Editing an antibody Fv against a tautomerase

The binder covers a patch of the tautomerase made of an exposed loop, one face of the helix that follows it, and an arginine near the C-terminus. The loop carries charged and polar side chains, while the helix presents small alanines between longer polar neighbours.

Target sequence: MPYVKVEITRDGTTQAQKEALIQAITDALSDILGKDPEKTFVTIAEINLTDWGIGGQSIAARRTPS

Starting design: VH: QVQLQQPGAELVMPGASVKLSCKASGYTFTNSTLHWVKQRPGEGLEWIGEIVVSYGVTNDNQKFKGKATLTVDKSSSTAYMQLSSLTSEDSAVYYCARLGFDEDTGGFLDYWGQGTSVTVSS VL: DIQMTQSPSSLSASLGGKVTITCKASQDIDKFLAWYQHKPGKGPRLLIHYASTLHPGIPSRFSGSGSGRDYSFSISNLEPVDIATYYCLQTYGDFTFGAGTKLELK

This is the structural model for those sequences.
Amino acid sequence: MPYVKVEITRDGTTQAQKEALIQAITDALSDILGKDPEKTFVTIAEINLTDWGIGGQSIAARRTPS
Amino acid sequence: QVQLQQPGAELVMPGASVKLSCKASGYTFTNSTLHWVKQRPGEGLEWIGEIVVSYGVTNDNQKFKGKATLTVDKSSSTAYMQLSSLTSEDSAVYYCARLGFDEDTGGFLDYWGQGTSVTVSS
Amino acid sequence: DIQMTQSPSSLSASLGGKVTITCKASQDIDKFLAWYQHKPGKGPRLLIHYASTLHPGIPSRFSGSGSGRDYSFSISNLEPVDIATYYCLQTYGDFTFGAGTKLELK
């Protein structure tokens, strides 16, 4: 049973885009690996820019001009 | 040059259906999301819903479920909205708009059609 | 749904003056708010997104600010071309517009 976790930053992805992403990932696993879509699980987590770090700083801190 | 072309006007009978078109050019249509917006005479803008072109996946405002159906034809780079069971409340200008995106600042409706004025005759 | 309370509903101002329009969201929308100019017979025009980011090609006399639930939009050095209706749009959840502000010049 495939499990796919997609983590993206919270930057305005719409509900229709999330739904389409789930379908696309499920289709790729079916088309390429022959996995049963009904046994394929996809989750999408949106991570706040304050909670996503690069090099010891959050993305929010890196983008804020001082 | 990004353009969304809509017909200027539609005159329709109560109880009928109408299919409004939005023809896109100047960008990669298949990688885009389109939104539809309603404006009744003398009123503000109201969001109808969105469609992801690549998969035909929609998310509609609950108010318009059963009223509006969003579709696309990828081969002609055209988005459609069908309005069913027309009443005088459906007389409005209807806009299509493209969802633009910036990695740092998110999504926004950057390009709009000129709108189609739908008149439901009495 | 996230409700947007836009005020005022209309206003009159003098050429060269400054106006400020506000939108208050029913919940925190994390700066996912845009401002549009709408003139009769045309599609809406994007001015500002992400609360304060000026869209390319928009004059700097347009500005926006805010965070959380409270957002402001200002036009300085008003010109006749600025006669329009202005809308905020939240893009955090399912999209909702403010009711609009009709701007007239004295």

Heavy-chain residues carry the prefix H: and light-chain residues L:, and residues without a prefix belong to the target. Numbering runs sequentially along each chain, without an antibody numbering scheme. All structures and outcomes here are computed, and none has been confirmed by experiment. Each round edits the best design so far, called the reference, and is compared with it.

Round 1. H:Y55L replaces a CDR-H2 tyrosine that lies against A20, Q23 and A24 on the helix and hydrogen bonds to D27. The edit is expected to hurt. The variant cannot be placed reliably on the target, so its contacts are unknown. Leucine is shorter and has no hydroxyl, so it probably cannot both cover the helix and reach D27.

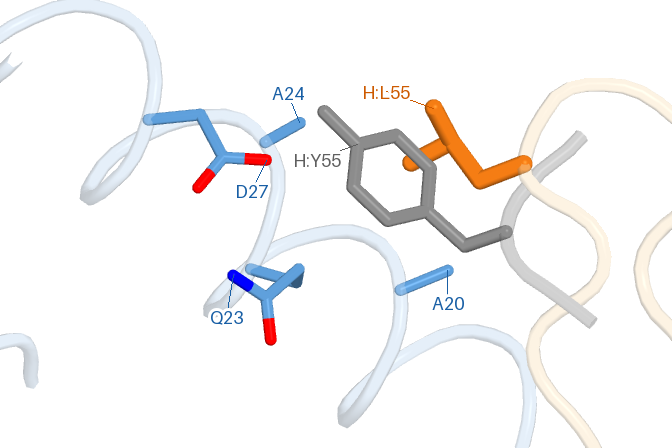
H:Y55L beside A20, Q23, A24 and D27, with the old side chain gray, the new one orange and target residues blue. The close-ups each come from a single predicted structure, whose polar contacts are dashed; the description keeps to bonds found in a majority of the models.

Round 2. H:D104Y changes a CDR-H3 aspartate that rests against R63, forms a salt bridge with it and hydrogen bonds to it through the backbone. Predicted affinity is essentially unchanged. Tyrosine keeps the backbone bond and the side-chain contact, and L:Y50 now touches and hydrogen bonds to R63. The salt bridge seems dispensable, or is offset by these gains. The starting design remains the reference.

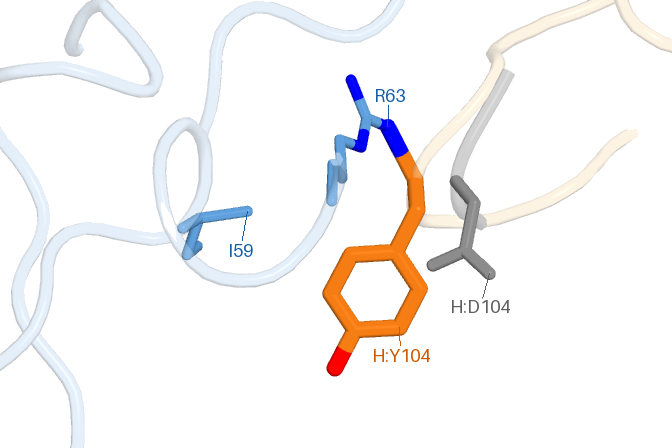
H:D104Y with target residues I59 and R63.

Round 3. H:Y55N, H:L99D and L:Y50F go in together. Besides the helix-covering tyrosine, they alter a CDR-H3 leucine that grazes T14 and Q17 and a CDR-L2 tyrosine that just reaches L49. The variant is a poorer predicted binder, and its position on the target is uncertain. Losing H:Y55 is a plausible cause given round 1, though the other edits may contribute.

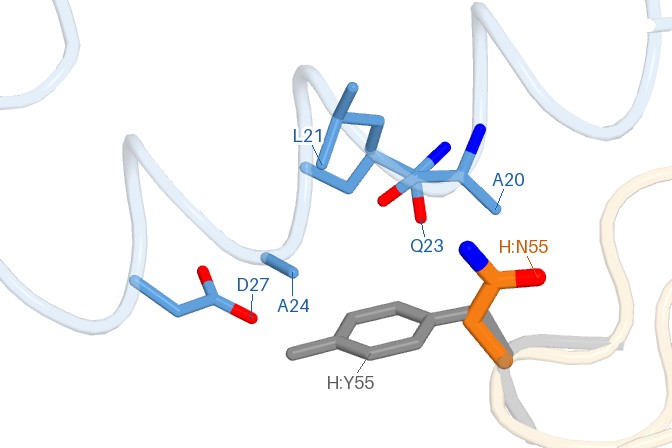
H:Y55N laid onto the earlier design's pose, near A20, L21, Q23, A24 and D27.

Round 4. H:T33S trims a CDR-H1 threonine in faint contact with Q17, and H:Y55L again removes the ring lying along the helix. The pair is inferior by the score, with no dependable binding geometry. The leucine alone behaves this way too, so serine offers no evident rescue and its own effect stays unknown.

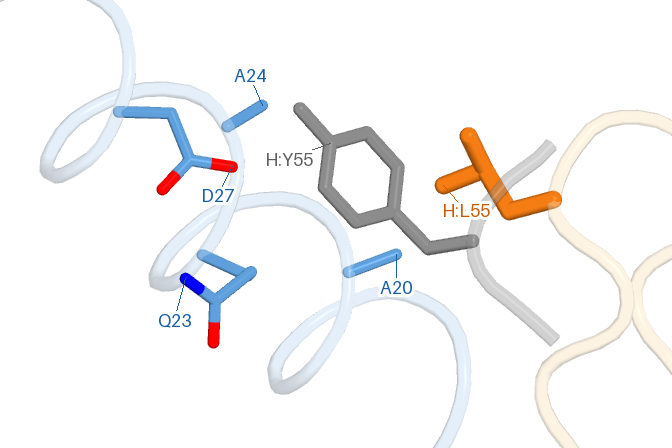
H:Y55L with target residues A20, Q23, A24 and D27.

Round 5. H:E50F replaces a CDR-H2 glutamate that hydrogen bonds to T14 and sits against T14 and A16, while L:Y50F takes the hydroxyl from the tyrosine at the edge of L49. Predicted affinity decreases, and the modelled complex is too uncertain to read. Phenylalanine cannot supply the bond to T14 and may crowd the start of the helix, but neither edit is tested alone.

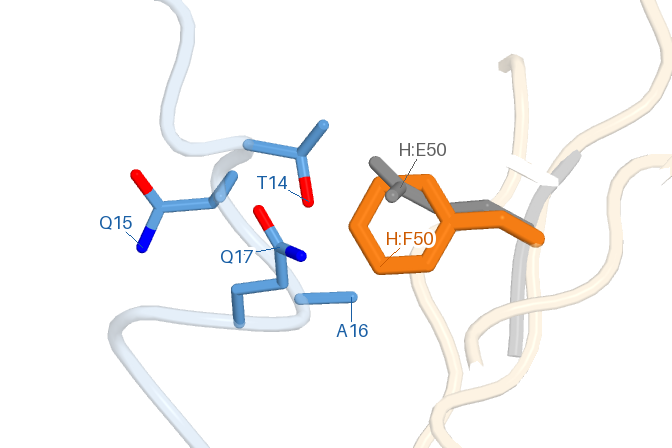
H:E50F laid onto the earlier design's pose, near T14, Q15, A16 and Q17.

Round 6. L:F32I and L:Y92D replace aromatic residues facing the target loop: the CDR-L1 phenylalanine touches D11, and the CDR-L3 tyrosine leans on R10. Together they are expected to help. L:I32 contacts both R10 and D11, and L:D92 forms a salt bridge with R10. The L:D28 backbone also bonds to R10 and L:Y50 settles against L49, although H:D104 loses its salt bridge to R63. A closer fit around R10 is the likely benefit, with credit going to the pair. This design becomes the reference.

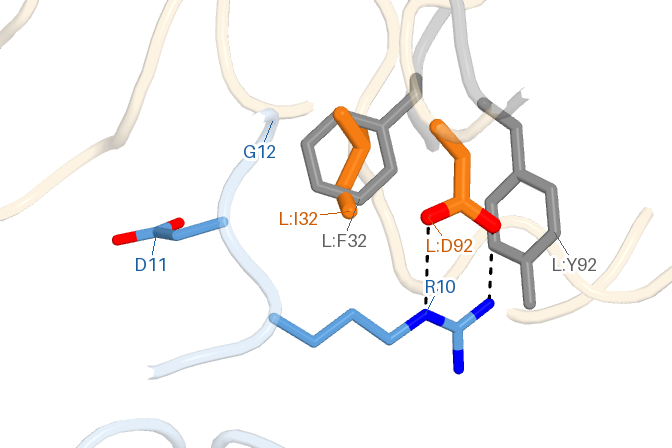
L:F32I and L:Y92D with target residues R10, D11 and G12.

Round 7. H:T33D puts a charge where threonine brushes Q17, H:Y55F removes the hydroxyl available to D27, and H:D104Y changes a residue whose backbone bonds to R63. Predicted affinity decreases sharply, and no trustworthy placement emerges. H:D104Y was neutral in the starting design, which points toward the other edits. The lost hydroxyl and the new charge are both plausible causes.

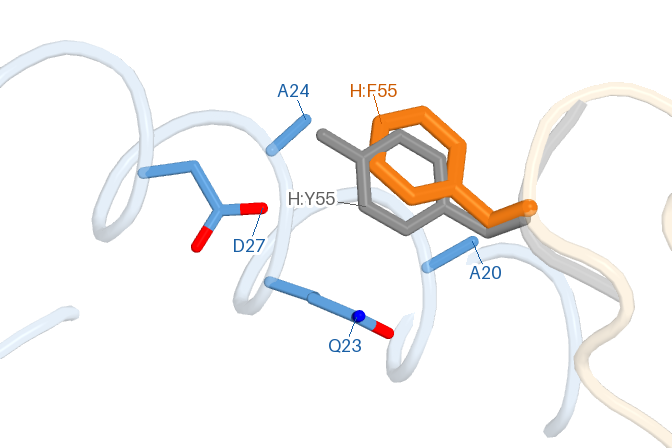
H:Y55F with target residues A20, Q23, A24 and D27.

Round 8. H:Y55N, now alone, puts a short amide in place of the tyrosine spanning A20, Q23, A24 and D27. The result is a poorer predicted binder. Asparagine reaches only A20, and L:I32 also loses touch with D11. Neither a greasy leucine nor a polar asparagine substitutes here, suggesting that the site needs tyrosine's combination of length, flat surface and polar tip.

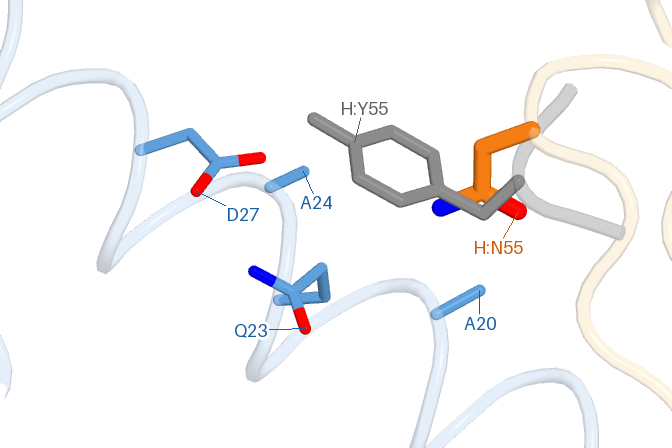
H:Y55N with target residues A20, Q23, A24 and D27.

Round 9. H:E103V changes a CDR-H3 residue whose backbone bonds to R63, and L:D92Q neutralizes the salt-bridge partner of R10. The combination is expected to hurt. Valine keeps the backbone bond, but glutamine only skims R10, and both the L:D28 bond to R10 and the L:I32 contact with D11 disappear. The loosened hold on the loop is the likelier explanation, though the edits are not separated.

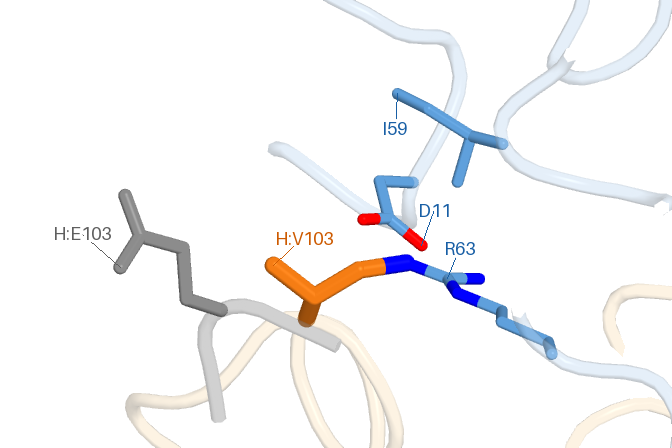
H:E103V with target residues D11, I59 and R63.

Round 10. H:V52S alters a CDR-H2 valine nestled against A16, Q17 and A20. By the score, the variant is far inferior. Serine retains only A16, while H:V57 loses A20 and H:N59 loses A16. The valine's branched, nonpolar side chain probably fills the space over these alanines and seats its neighbours, which a small hydroxyl group cannot do.

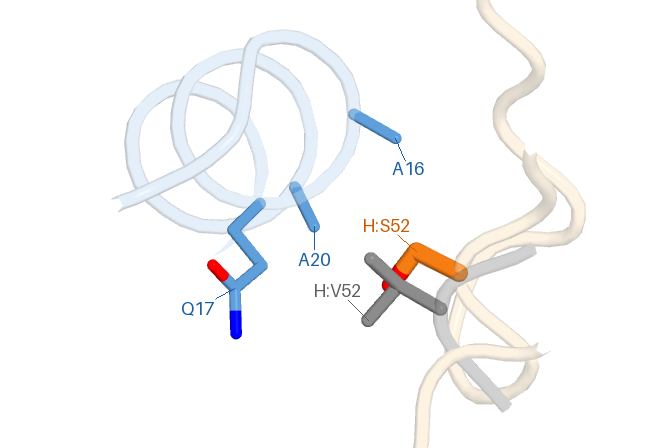
H:V52S with target residues A16, Q17 and A20.

Round 11. H:G107T adds a side chain to a CDR-H3 glycine whose backbone hydrogen bonds to the backbone of D11. Predicted affinity increases. Threonine preserves that bond, rests against G12 and adds a hydrogen bond to the G12 backbone. A target glycine leaves its main chain exposed, which likely suits a short side chain bearing a hydroxyl. The edit joins the reference.

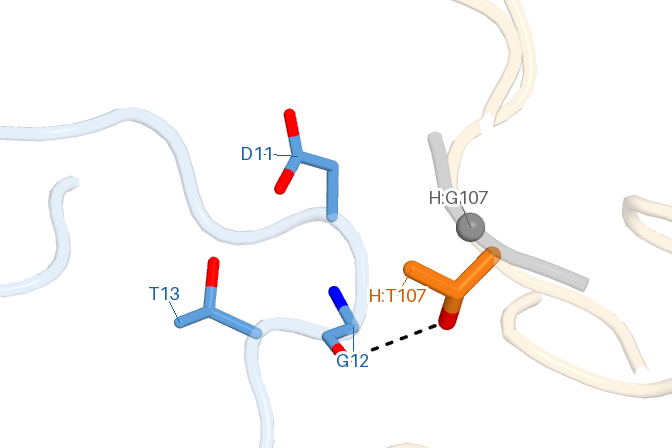
H:G107T with target residues D11, G12 and T13.

Round 12. H:Y55N returns to the helix tyrosine, alongside H:F101V, at a CDR-H3 ring lightly touching D11, and L:D28T, at a CDR-L1 residue whose backbone bonds to R10. This design is a poorer predicted binder. Asparagine touches A20 and bonds to its backbone but reaches no farther. Valine has no stable contact, threonine only grazes R10, and H:T107 loses its main-chain bond with D11. Both helix and loop appear less well held, so the cost may be shared.

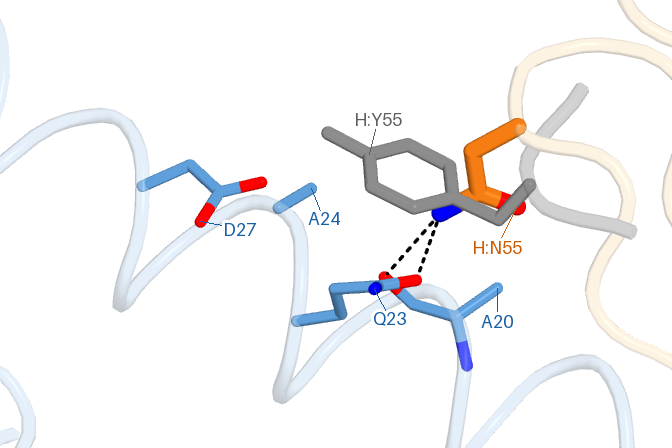
H:Y55N beside target residues A20, Q23, A24 and D27.

Round 13. L:D94S changes a CDR-L3 aspartate that only just meets Q15. The variant is about level by the score. Serine makes no lasting contact with the target, suggesting that this side chain contributes little. The edit is not kept.

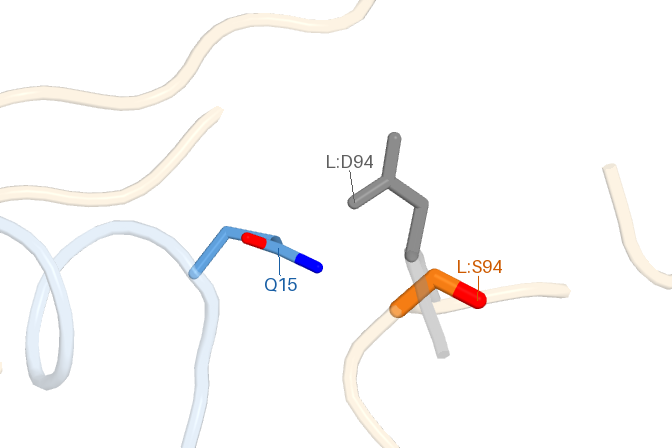
L:D94S with target residue Q15.

Round 14. L:T91Q lengthens a CDR-L3 residue in slight contact with G12, and L:D92Y restores tyrosine in place of the aspartate paired with R10. Predicted affinity holds steady. Glutamine still only skims G12, and tyrosine lies against R10. The L:D28 bond to R10 and the L:I32 contact with G12 are lost, while H:T33 bonds to Q17 and H:T107 gains a bond to the D11 backbone. These changes may cancel, and the salt bridge appears replaceable in this setting. The reference stands.

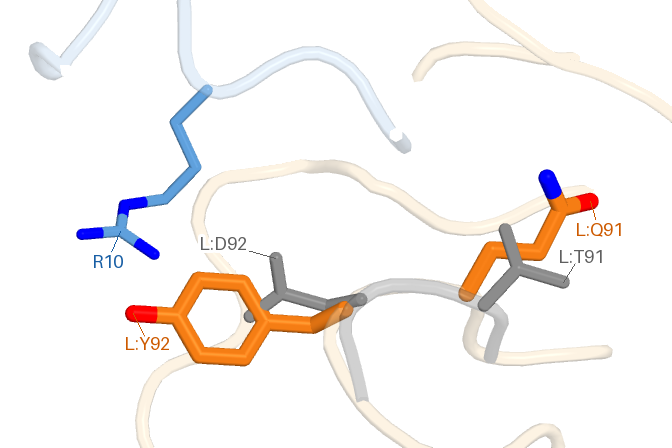
L:D92Y and L:T91Q with target residue R10.

Round 15. H:D104G removes a side chain where the backbone bonds to R63, L:D30S changes a CDR-L1 aspartate resting against R10, and L:T91L replaces the threonine near G12. The result is superior by the score. Glycine keeps the R63 bond, serine hydrogen bonds to R10, and leucine remains marginal at G12. H:T33 bonds to Q17 and H:F101 closes on D11, while H:T107 trades its earlier hydrogen bonds for a different bond to the D11 backbone. The loop may be better accommodated overall, but no single edit can claim the gain. All three enter the reference.

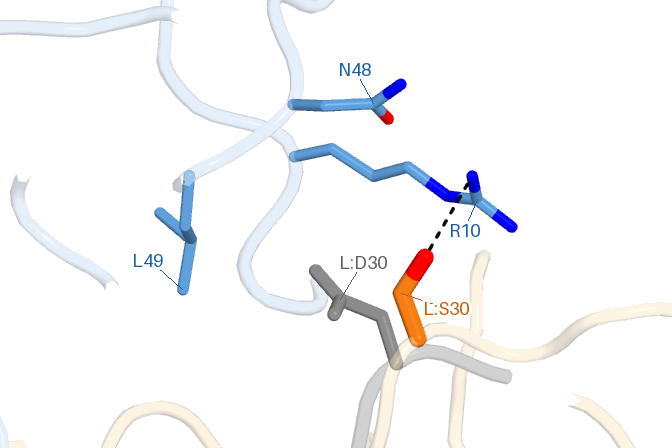
L:D30S with target residues R10, N48 and L49.

Round 16. H:F101Y adds a hydroxyl to the ring lying against D11. The edit is expected to make little difference. Tyrosine keeps the contact and adds a hydrogen bond to D11, which may only repay the cost of displacing water from these polar groups. Phenylalanine stays in the reference.

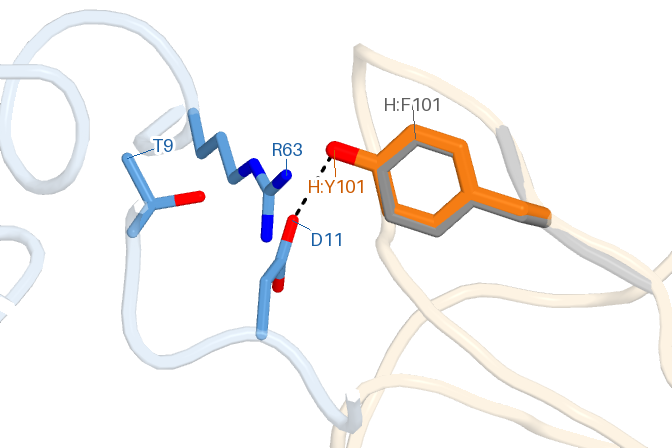
H:F101Y with target residues T9, D11 and R63.

Round 17. H:V53A shortens a CDR-H2 residue with no regular target contact, L:S30D replaces the serine bonded to R10, and L:I32F replaces the isoleucine touching R10, D11 and G12. Predicted affinity decreases. Alanine stays clear of the target, aspartate forms a salt bridge with R10, and phenylalanine keeps R10 and D11 but loses G12. H:T107 shifts its bond from the D11 backbone to that of G12, and the bonds from H:E50 to A16 and L:D28 to R10 vanish. The new salt bridge apparently fails to offset a poorer fit, though the responsible edit is unclear.

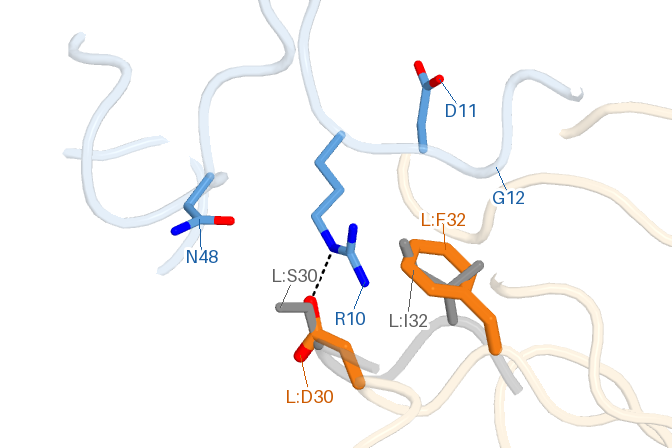
L:I32F and L:S30D with target residues R10, D11, G12 and N48.

Round 18. L:I32S puts a small polar residue in place of the isoleucine spanning R10, D11 and G12. It is expected to hurt. Serine retains only a faint contact with G12, and the H:T33 bond to Q17 and a main-chain bond between L:G93 and Q15 are lost. Nonpolar bulk here probably helps position the binder beyond the loop itself.

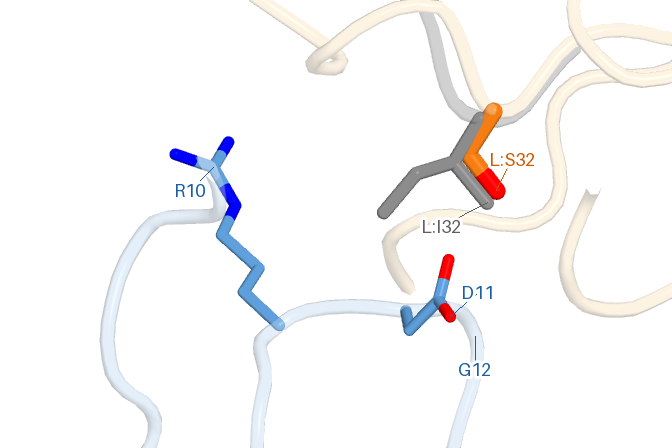
L:I32S with target residues R10, D11 and G12.

The best design is the one from round 15, carrying H:D104G, H:G107T, L:D30S, L:F32I, L:T91L and L:Y92D. It is a far better predicted binder than the start, and its interface is modelled with confidence.

Final design: VH: QVQLQQPGAELVMPGASVKLSCKASGYTFTNSTLHWVKQRPGEGLEWIGEIVVSYGVTNDNQKFKGKATLTVDKSSSTAYMQLSSLTSEDSAVYYCARLGFDEGTGTFLDYWGQGTSVTVSS VL: DIQMTQSPSSLSASLGGKVTITCKASQDISKILAWYQHKPGKGPRLLIHYASTLHPGIPSRFSGSGSGRDYSFSISNLEPVDIATYYCLQLDGDFTFGAGTKLELK

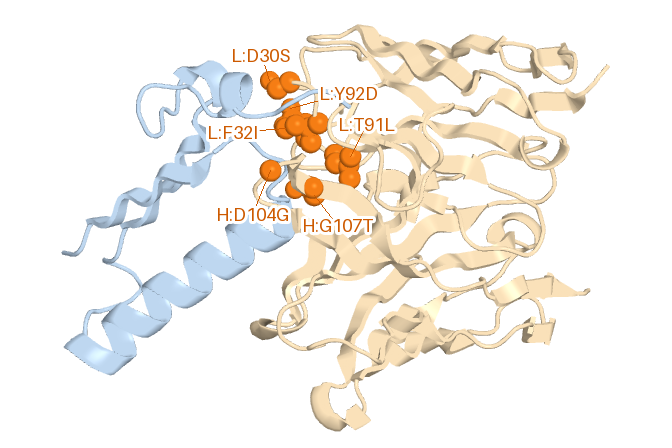
The whole final complex, with the target pale blue, the binder pale orange and side chains that differ from the start as orange spheres.

On the helix, the predictions favor a compact nonpolar residue at H:V52, over A16 and A20, and a tyrosine at H:Y55 that runs along the surface to D27. H:E50 supplies hydrogen bonds at T14 and A16, though the evidence for keeping it comes from a paired edit.

On the loop, they favor nonpolar bulk at L:I32 and a short hydroxyl-bearing side chain at H:T107, next to the exposed backbone of D11 and G12. R10 is held by L:S30, L:D92 and the L:D28 backbone, an arrangement supported only by combined edits. Either phenylalanine or tyrosine serves at H:101, and R63 can be held through the CDR-H3 backbone without a salt bridge.

The predictions argue against small polar replacements at H:V52, H:Y55 and L:I32, and against leucine at H:55. They also caution against choosing an edit for an extra hydrogen bond or salt bridge alone, since close fit across the helix and loop appears to matter more.